# Mutating a minibinder against an Enterococcus B3/B4 domain protein

The target was the B3/B4 tRNA-binding domain-containing protein from Enterococcus.

Target sequence: MKFYLRDSIVQLGMEAIVVAKVSNVNPDATLTGELEKYIADSEELAASYDREAIRLHSVIAGYREKMQKIGQSVKKNPPTAEALIKNIQRRGRMPRVNSIVDLYNAEALHSFLAIGAHDYDTITEFVEFTRAEEPAVFFPIGSSEKQVAIGDILYRDLNGVMAYLDARDGEAYKITATTKNLLLIMQGNANTDVASRVAALTRICENIQKVCPQANYEIAIVTPETDTFFE

Starting minibinder: DEETRELLRQLKEELIKELEKKVAAGNIPEEYADPLIREIEDFHANALAYAGEPSAINDIFNRFDQVLNLIEDADPGDAEDLLEYIRSL

Co-folded model of the target and the binder:
Amino acid sequence: MKFYLRDSIVQLGMEAIVVAKVSNVNPDATLTGELEKYIADSEELAASYDREAIRLHSVIAGYREKMQKIGQSVKKNPPTAEALIKNIQRRGRMPRVNSIVDLYNAEALHSFLAIGAHDYDTITEFVEFTRAEEPAVFFPIGSSEKQVAIGDILYRDLNGVMAYLDARDGEAYKITATTKNLLLIMQGNANTDVASRVAALTRICENIQKVCPQANYEIAIVTPETDTFFE
Amino acid sequence: DEETRELLRQLKEELIKELEKKVAAGNIPEEYADPLIREIEDFHANALAYAGEPSAINDIFNRFDQVLNLIEDADPGDAEDLLEYIRSL
Repeated sequence: MKFYLRDSIVQLGMEAIVVAKVSNVNPDATLTGELEKYIADSEELAASYDREAIRLHSVIAGYREKMQKIGQSVKKNPPTAEALIKNIQRRGRMPRVNSIVDLYNAEALHSFLAIGAHDYDTITEFVEFTRAEEPAVFFPIGSSEKQVAIGDILYRDLNGVMAYLDARDGEAYKITATTKNLLLIMQGNANTDVASRVAALTRICENIQKVCPQANYEIAIVTPETDTFFE
Repeated sequence: DEETRELLRQLKEELIKELEKKVAAGNIPEEYADPLIREIEDFHANALAYAGEPSAINDIFNRFDQVLNLIEDADPGDAEDLLEYIRSL
């Protein structure tokens, strides 16, 4: 699988994108007692945040600036970690989906980074990070098709759009109970450095290994100049 | 799954309660109340199709919470955009 980072994305301040392949996963695996405590501690942390301070945090502000630069509504496309914190403060708990999703949602409460997650084996040949150069159709998880406008941020494989506007993942690439291999993606924003995104993905992968002891991971940095690939 | 369907029903009711509160307060014009309720009900009906799909349910919960956030923060000029947003879910 090859990765391509287009200049239109670099111009938004993302000179590199961090990706991880995680092999031999089991999405149905049960969280350990240690990881249940990590989830509970992450919920408590989220409950403690002052929302004005979060709104002004450089990573969170970077996601709003990204949407503003492409002419998209910030109200309709809020930073995902900020929205998750607000929802935890409203409900008193994080939504629980499965062990893998719960772990990367918990990381977002610490790092404020948006995370793309996909079934690796559904992806054909490459992932291209770009702004749309022509109208396209997107098929989001659990929804009807959407129109992609020229200039919208996306990444795609040979067959279609995998994710749209940092927030919506494609139905054809979703993680299911039968998923064996993951692709995790941190595109970041202009206020996010590569080292912080590598550290965040490493924490997610190591926590996945605690749930799936046979899992292995590889982290790569995608730039316009590098021939980045996973075998 | 019956537990997930009950949660989705509760989320729908939460949206409608907040909408009714915002209409009563004048933050959402009265003429948008019935159209918005219809779109919330349509969104909920479509969401029920995914109640047995754990891989989709997180995205659906996020959409419910995002609609709730938009209703909570709505100004009178936002009503048409809110209607269009829910219709697009």

All structures and binding effects described here were computed, not measured.

## Round 1: D81L + Y85Q

Both mutations were in binder helix 4, where Tyr85 rested against target Lys76 and Asp81 only grazed it. The pair was predicted to diminish binding sharply, so the parent sequence stayed.

Gln85 still lay against that lysine, while Leu81 found no stable partner. Binder Arg63, Gln66 and Leu89 also lost hydrogen bonds to target Ile141, Lys75 and Ser143, respectively. Such scattered losses suggest that the binder had shifted, though neither mutation can be singled out.

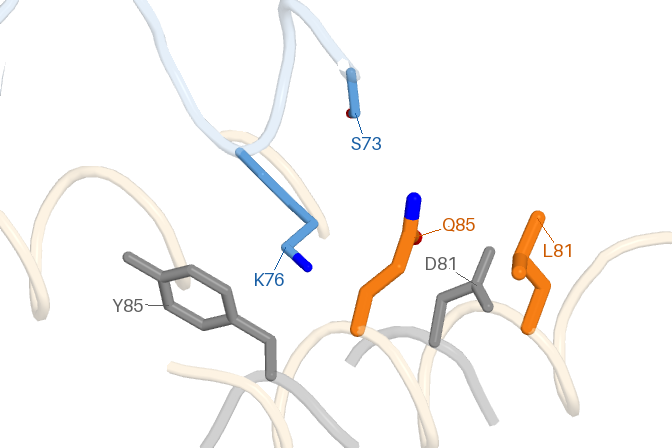
D81L + Y85Q near target Ser73 and Lys76, with old side chains in gray, new ones in orange and target residues in blue. Dashes in these pictures mark polar contacts in a single prediction; the text counts only contacts that most of the models share.

## Round 2: E53D

Binder Glu53, in the loop before helix 3, formed a salt bridge with target Lys174 while sitting near the like-charged target Glu171. Shortening it was predicted to boost binding, and E53D entered the parent sequence.

Asp53 kept both relationships, and a salt bridge appeared elsewhere between binder Asp75 and target Lys75. Aspartate may hold the same charge with less flexibility, but the local contacts do not explain the gain.

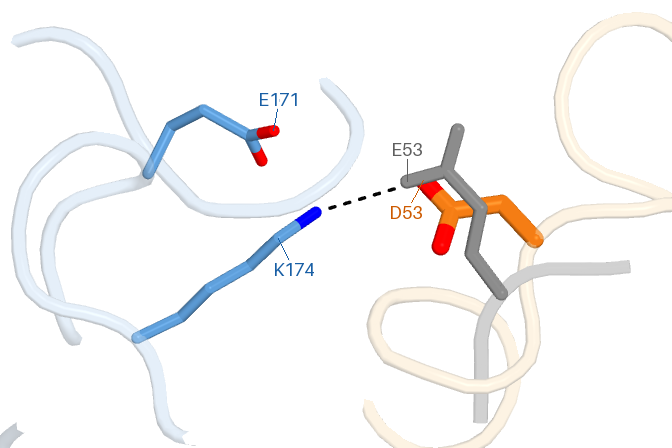
E53D beside target Glu171 and Lys174.

## Round 3: Y50R + S55R

Tyr50 in binder helix 2 lay against target Gly142. Ser55 in binder helix 3 hydrogen-bonded to target Lys174 and touched both it and Thr176. With arginine at both positions, predicted binding diminished, and the pair was dropped.

Arg50 merely brushed target residues 142 to 144, Arg55 contacted only target Lys174, and binder Arg63 lost its hydrogen bond to the target Ile141 backbone. Neither new charge found an acidic partner in this model, which may have left the lost contacts uncompensated.

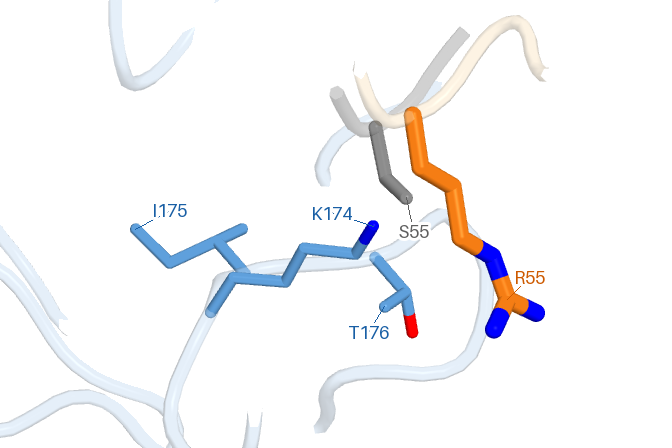
S55R with target Lys174, Ile175 and Thr176.

## Round 4: S55R + N58F

These mutations sat about a turn apart in binder helix 3, where Ser55 contacted target Lys174 and Thr176, and Asn58 touched target Val97. The combination was predicted to boost binding and became the parent sequence.

This time Arg55 formed a salt bridge with target Asp169 and lay along Val97, Ile141 and Lys174. Phe58 covered target Pro95, Val97 and Asn105. Binder Pro54, Ile60 and Phe61 picked up contacts with target Val97, Gly142 and Pro95, respectively, although the binder's Asp59 contact and Asp75 salt bridge faded.

An aromatic ring suits this largely nonpolar patch, and it may have seated the helix so that the arginine could reach an acid. Neither mutation was tested alone, so the credit belongs to the pair.

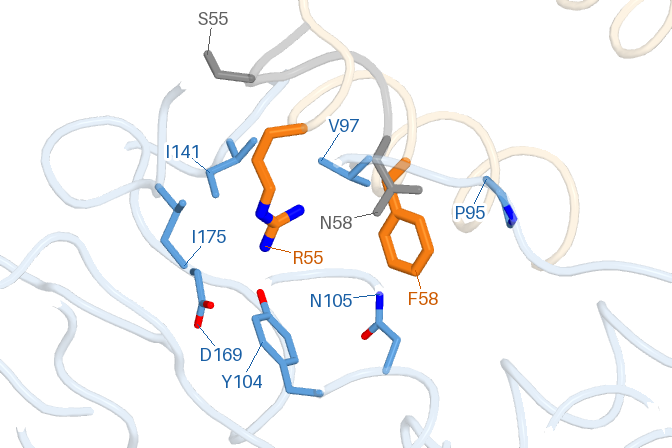
S55R + N58F among target Pro95, Val97, Tyr104, Asn105, Ile141, Asp169 and Ile175.

## Round 5: Y50R + P54K

Binder Tyr50 rested on target Gly142, and Pro54, at the start of binder helix 3, on target Val97. Predicted binding was essentially unchanged, and the parent sequence was retained.

Arg50 now formed a salt bridge with target Glu171 but also approached the positive target Lys174, so attraction and repulsion may have canceled. Lys54 kept the valine contact. Binder Asp59 regained contact with target Ile141 as binder Ile60 left target Gly142.

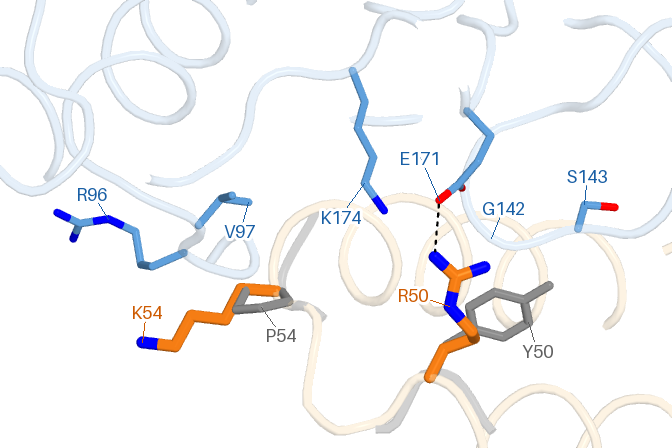
Y50R + P54K near target Arg96, Val97, Gly142, Ser143, Glu171 and Lys174.

## Round 6: P54K

Here the binder proline touching target Val97 was replaced on its own. The mutation was predicted to leave binding about the same and was not kept.

Lys54 again touched the valine, while the backbone of binder Leu89 lost its hydrogen bond to target Ser143. Lysine's methylene chain could probably supply the same modest contact as the proline ring. Comparison with round 5 also suggests that Y50R had little effect in this background.

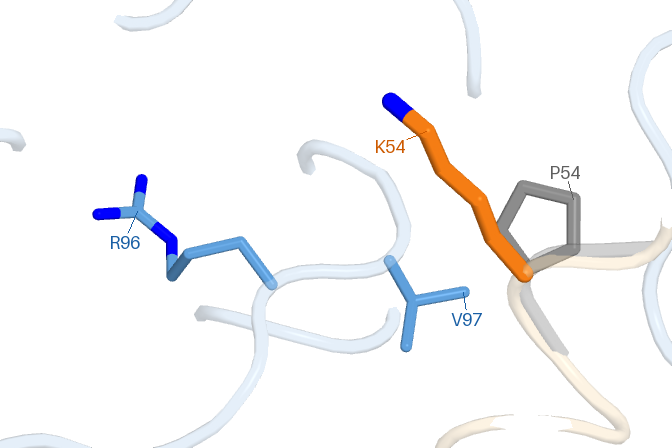
P54K next to target Arg96 and Val97.

## Round 7: D59Y + R63A

In binder helix 3, Asp59 only skimmed target Ile141. Arg63 hydrogen-bonded to the backbone of target Ile141 and Gly142, but lay near the like-charged target Arg168. Changing both was predicted to diminish binding, which left the parent sequence in place.

Tyr59 lay against target Ile141 and Arg168 and hydrogen-bonded to Asp169, whereas Ala63 had no lasting contact. Binder Ile60 lost target Gly142, although binder Arg55 and Asp65 gained contacts. The new interactions may not have repaid removing both the arginine's hydrogen bonds and an acid near target Arg168.

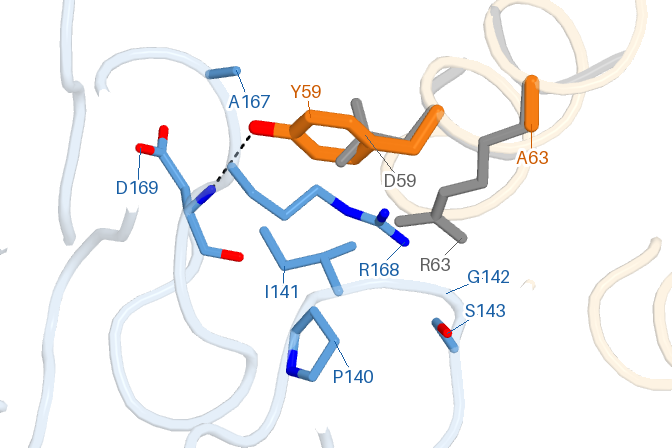
D59Y + R63A beside target residues Pro140 to Ser143 and Ala167 to Asp169.

## Round 8: N62M + R63L

Midway along binder helix 3, Asn62 hydrogen-bonded to target Asn87, while Arg63 bonded to the target backbone at Ile141 and Gly142, close to Arg168. The modelled result was a boost in binding, and both mutations were carried forward.

Met62 settled against Ala83, Leu84 and Asn87 on a target helix, and Leu63 just brushed target Arg168. Binder Asp59 gained a salt bridge with that arginine, and binder Asp65 gained contacts with target Asn87 and Arg90. The binder Leu89 hydrogen bond disappeared.

Flexible methionine plausibly fitted the nonpolar surface, while removing the positive charge at 63 may have freed target Arg168 to pair with binder Asp59. If so, the arginine's hydrogen bonds were expendable given enough compensation, which round 7 apparently lacked.

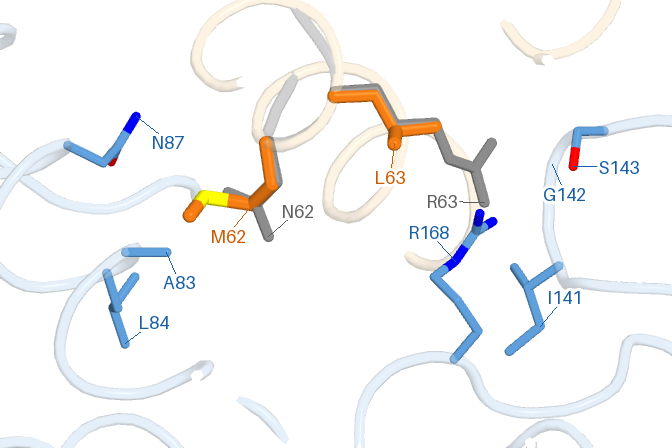
N62M + R63L with target Ala83, Leu84, Asn87, Ile141, Gly142, Ser143 and Arg168.

## Round 9: Q66W + E72Q

Further along binder helix 3, Gln66 hydrogen-bonded to the target Lys75 backbone and touched Pro78, and Glu72 formed a salt bridge with target Arg90. No appreciable change in binding was predicted, so neither mutation was adopted.

Trp66 preserved the glutamine's contacts and extended to target Ala83 and Lys86. Gln72 held target Arg90 by a hydrogen bond instead of a charge pair. Binder Phe61 and Met62 gained contacts, but binder Asn69 lost its hold on target Lys86. Extra packing may have been offset by weaker polar interactions.

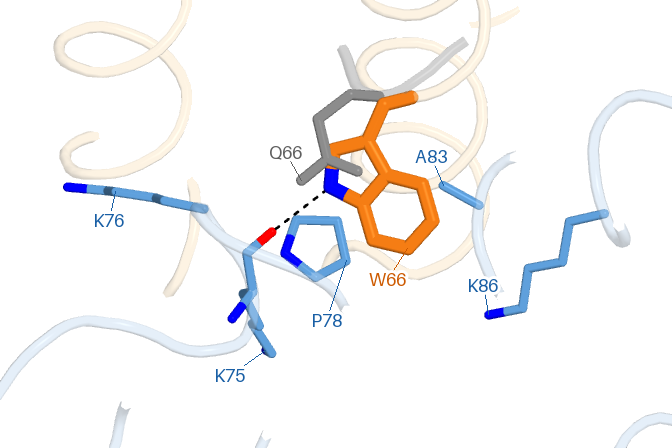
Q66W among target Lys75, Lys76, Pro78, Ala83 and Lys86.

## Round 10: M62F + L63M

Binder Met62 contacted target Ala83, Leu84 and Asn87, while binder Leu63 was at the edge of target Arg168. These hydrophobic swaps diminished predicted binding and were discarded.

Phe62 reached only target Ala83, and Met63 touched target Ser143. Binder Phe58 lost a contact it had acquired with target Leu84, and the salt bridge from binder Asp59 to target Arg168 broke. A rigid ring may have fitted less well than methionine, though the change at 63 could also have contributed.

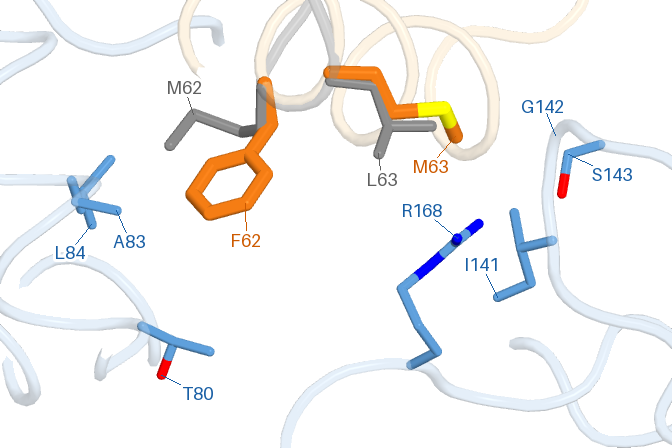
M62F + L63M near target Thr80, Ala83, Leu84, Ile141, Gly142, Ser143 and Arg168.

## Round 11: S88G

Ser88, at the end of binder helix 4, hydrogen-bonded through its backbone to target Lys146. Glycine was predicted to make little difference to binding, and the parent sequence stood.

Gly88 made only glancing contact with target Ser144 and Lys146. The hydrogen bond so near the chain's end was probably worth little.

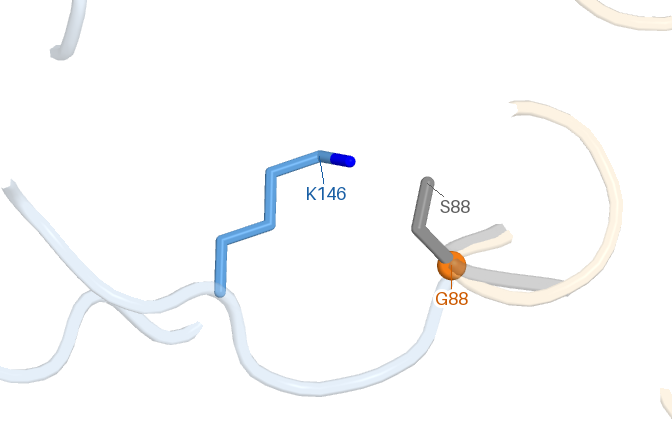
S88G beside target Lys146.

## Round 12: D81E

Asp81 in binder helix 4 made marginal contact with target Lys76. Predicted binding held steady when it was lengthened, so the aspartate stayed.

Glu81 reached the lysine, lying against it and forming a salt bridge. Peripheral charge pairs often bring little benefit, because water already solvates both partners and pairing restricts their motion. That may have applied here.

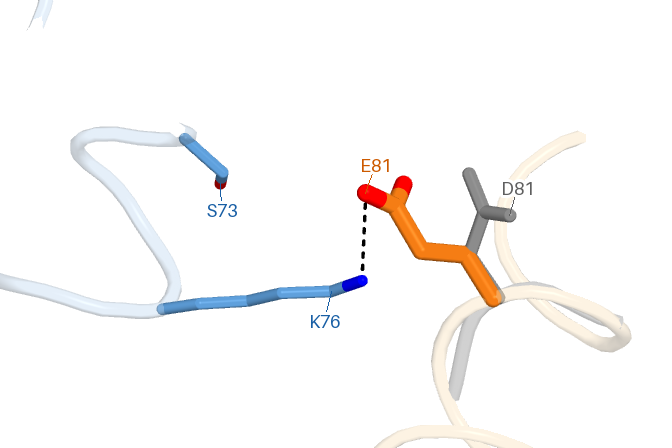
D81E near target Ser73 and Lys76.

## Round 13: D65I + L70M

In binder helix 3, Asp65 formed salt bridges with target Arg90 and Arg91 and a hydrogen bond with Asn87, while Leu70 lay along target Lys75. Together the mutations were predicted to diminish binding, and they were not retained.

Ile65 touched only target Asn87, Met70 scarcely reached target Lys75, and binder Asn69 lost target Lys86. Removing a carboxylate held between arginines was the likeliest cost, though it was not tested separately.

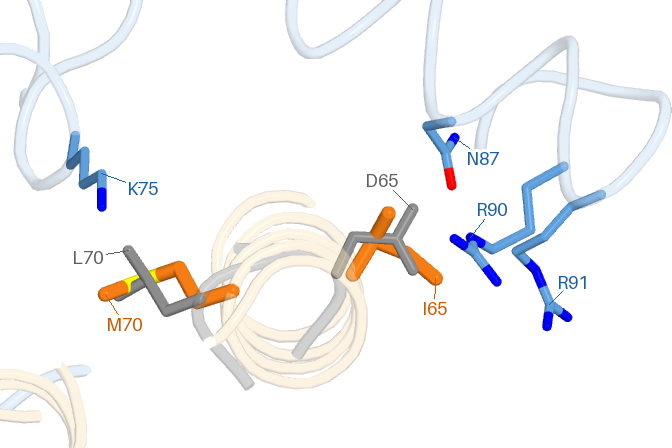
D65I + L70M with target Lys75, Asn87, Arg90 and Arg91.

## Round 14: F58H + M62V

Binder Phe58 covered target Leu84, Pro95, Val97 and Asn105, next to binder Met62 on target Ala83, Leu84 and Asn87. Binding was predicted to diminish with this pair, and the parent sequence was kept.

His58 retained target Pro95 and Val97 and hydrogen-bonded to Asn105, but lost Leu84. Val62 made no consistent contact, and the binder Asp59 salt bridge disappeared. Smaller side chains probably left the nonpolar patch underfilled.

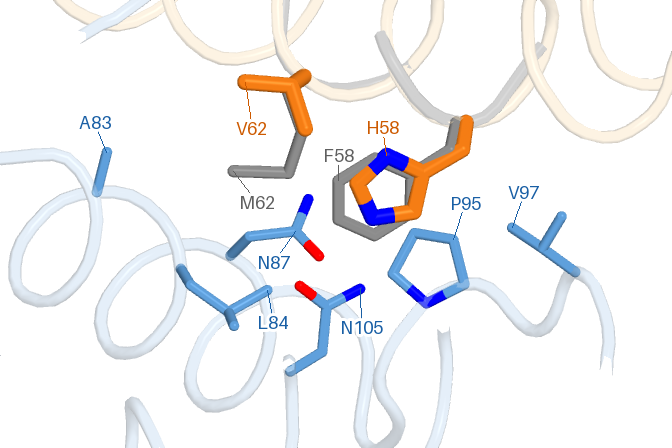
F58H + M62V among target Ala83, Leu84, Asn87, Pro95, Val97 and Asn105.

## Round 15: L36I + N69S

Leu36 in binder helix 2 had no regular target contact. Asn69 in binder helix 3 hydrogen-bonded to target Lys86 and Arg90 and rested against the lysine. The predicted effect on binding was negligible, and neither mutation was taken up.

Ile36 also lacked target contacts, and Ser69 preserved both hydrogen bonds, suggesting that a small polar group sufficed. Binder Arg55 and Asp65 lost packing against target Lys174 and Arg90, respectively, without evident cost.

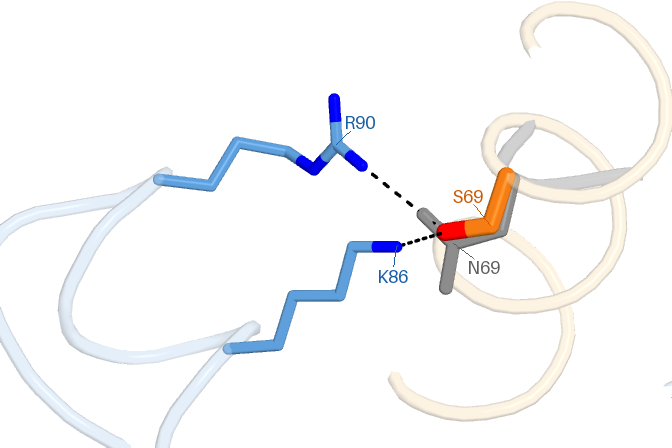
N69S beside target Lys86 and Arg90.

## The best design

The best design came from round 8 and carried E53D + S55R + N58F + N62M + R63L. Together these were predicted to boost binding greatly over the start, with a confidently modelled interface.

Final sequence: DEETRELLRQLKEELIKELEKKVAAGNIPEEYADPLIREIEDFHANALAYAGDPRAIFDIFMLFDQVLNLIEDADPGDAEDLLEYIRSL

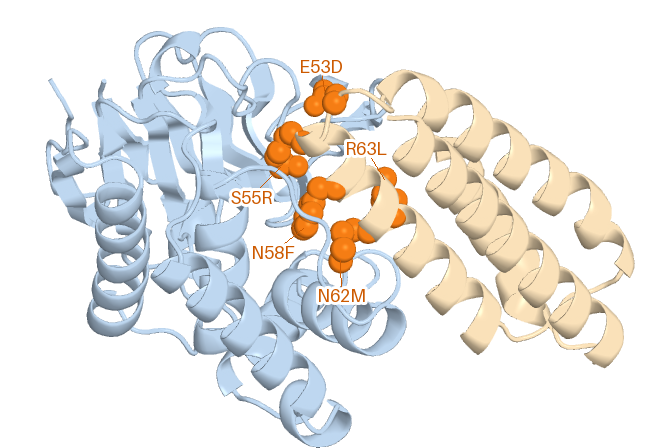
The final complex, with the target in pale blue, the binder in pale orange and side chains that differ from the start as orange spheres.

## What this target wants from a binder

The predictions favored an interface carried by binder helix 3, with a hydrophobic center. Phenylalanine at 58 and flexible methionine at 62 covered target Ala83, Leu84, Pro95 and Val97, helped by binder Phe61. Because most mutations came in pairs, individual preferences remain inferences.

Around that center, the models favored complementary charges: binder Asp53 for target Lys174, Arg55 for target Asp169, Asp59 for target Arg168, and Asp65 for target Arg90 and Arg91. Uncharged leucine at binder position 63, alongside Met62, suited the space near target Arg168. A small polar residue served at binder position 69, and positions 54 and 88 tolerated the substitutions tried.

The predictions argued against combinations that shrank the hydrophobic center, put a rigid ring at 62, or removed the acid at 59 or 65. They argued most strongly against replacing binder Asp81 and Tyr85 together with leucine and glutamine, while an extra peripheral salt bridge brought no predicted gain.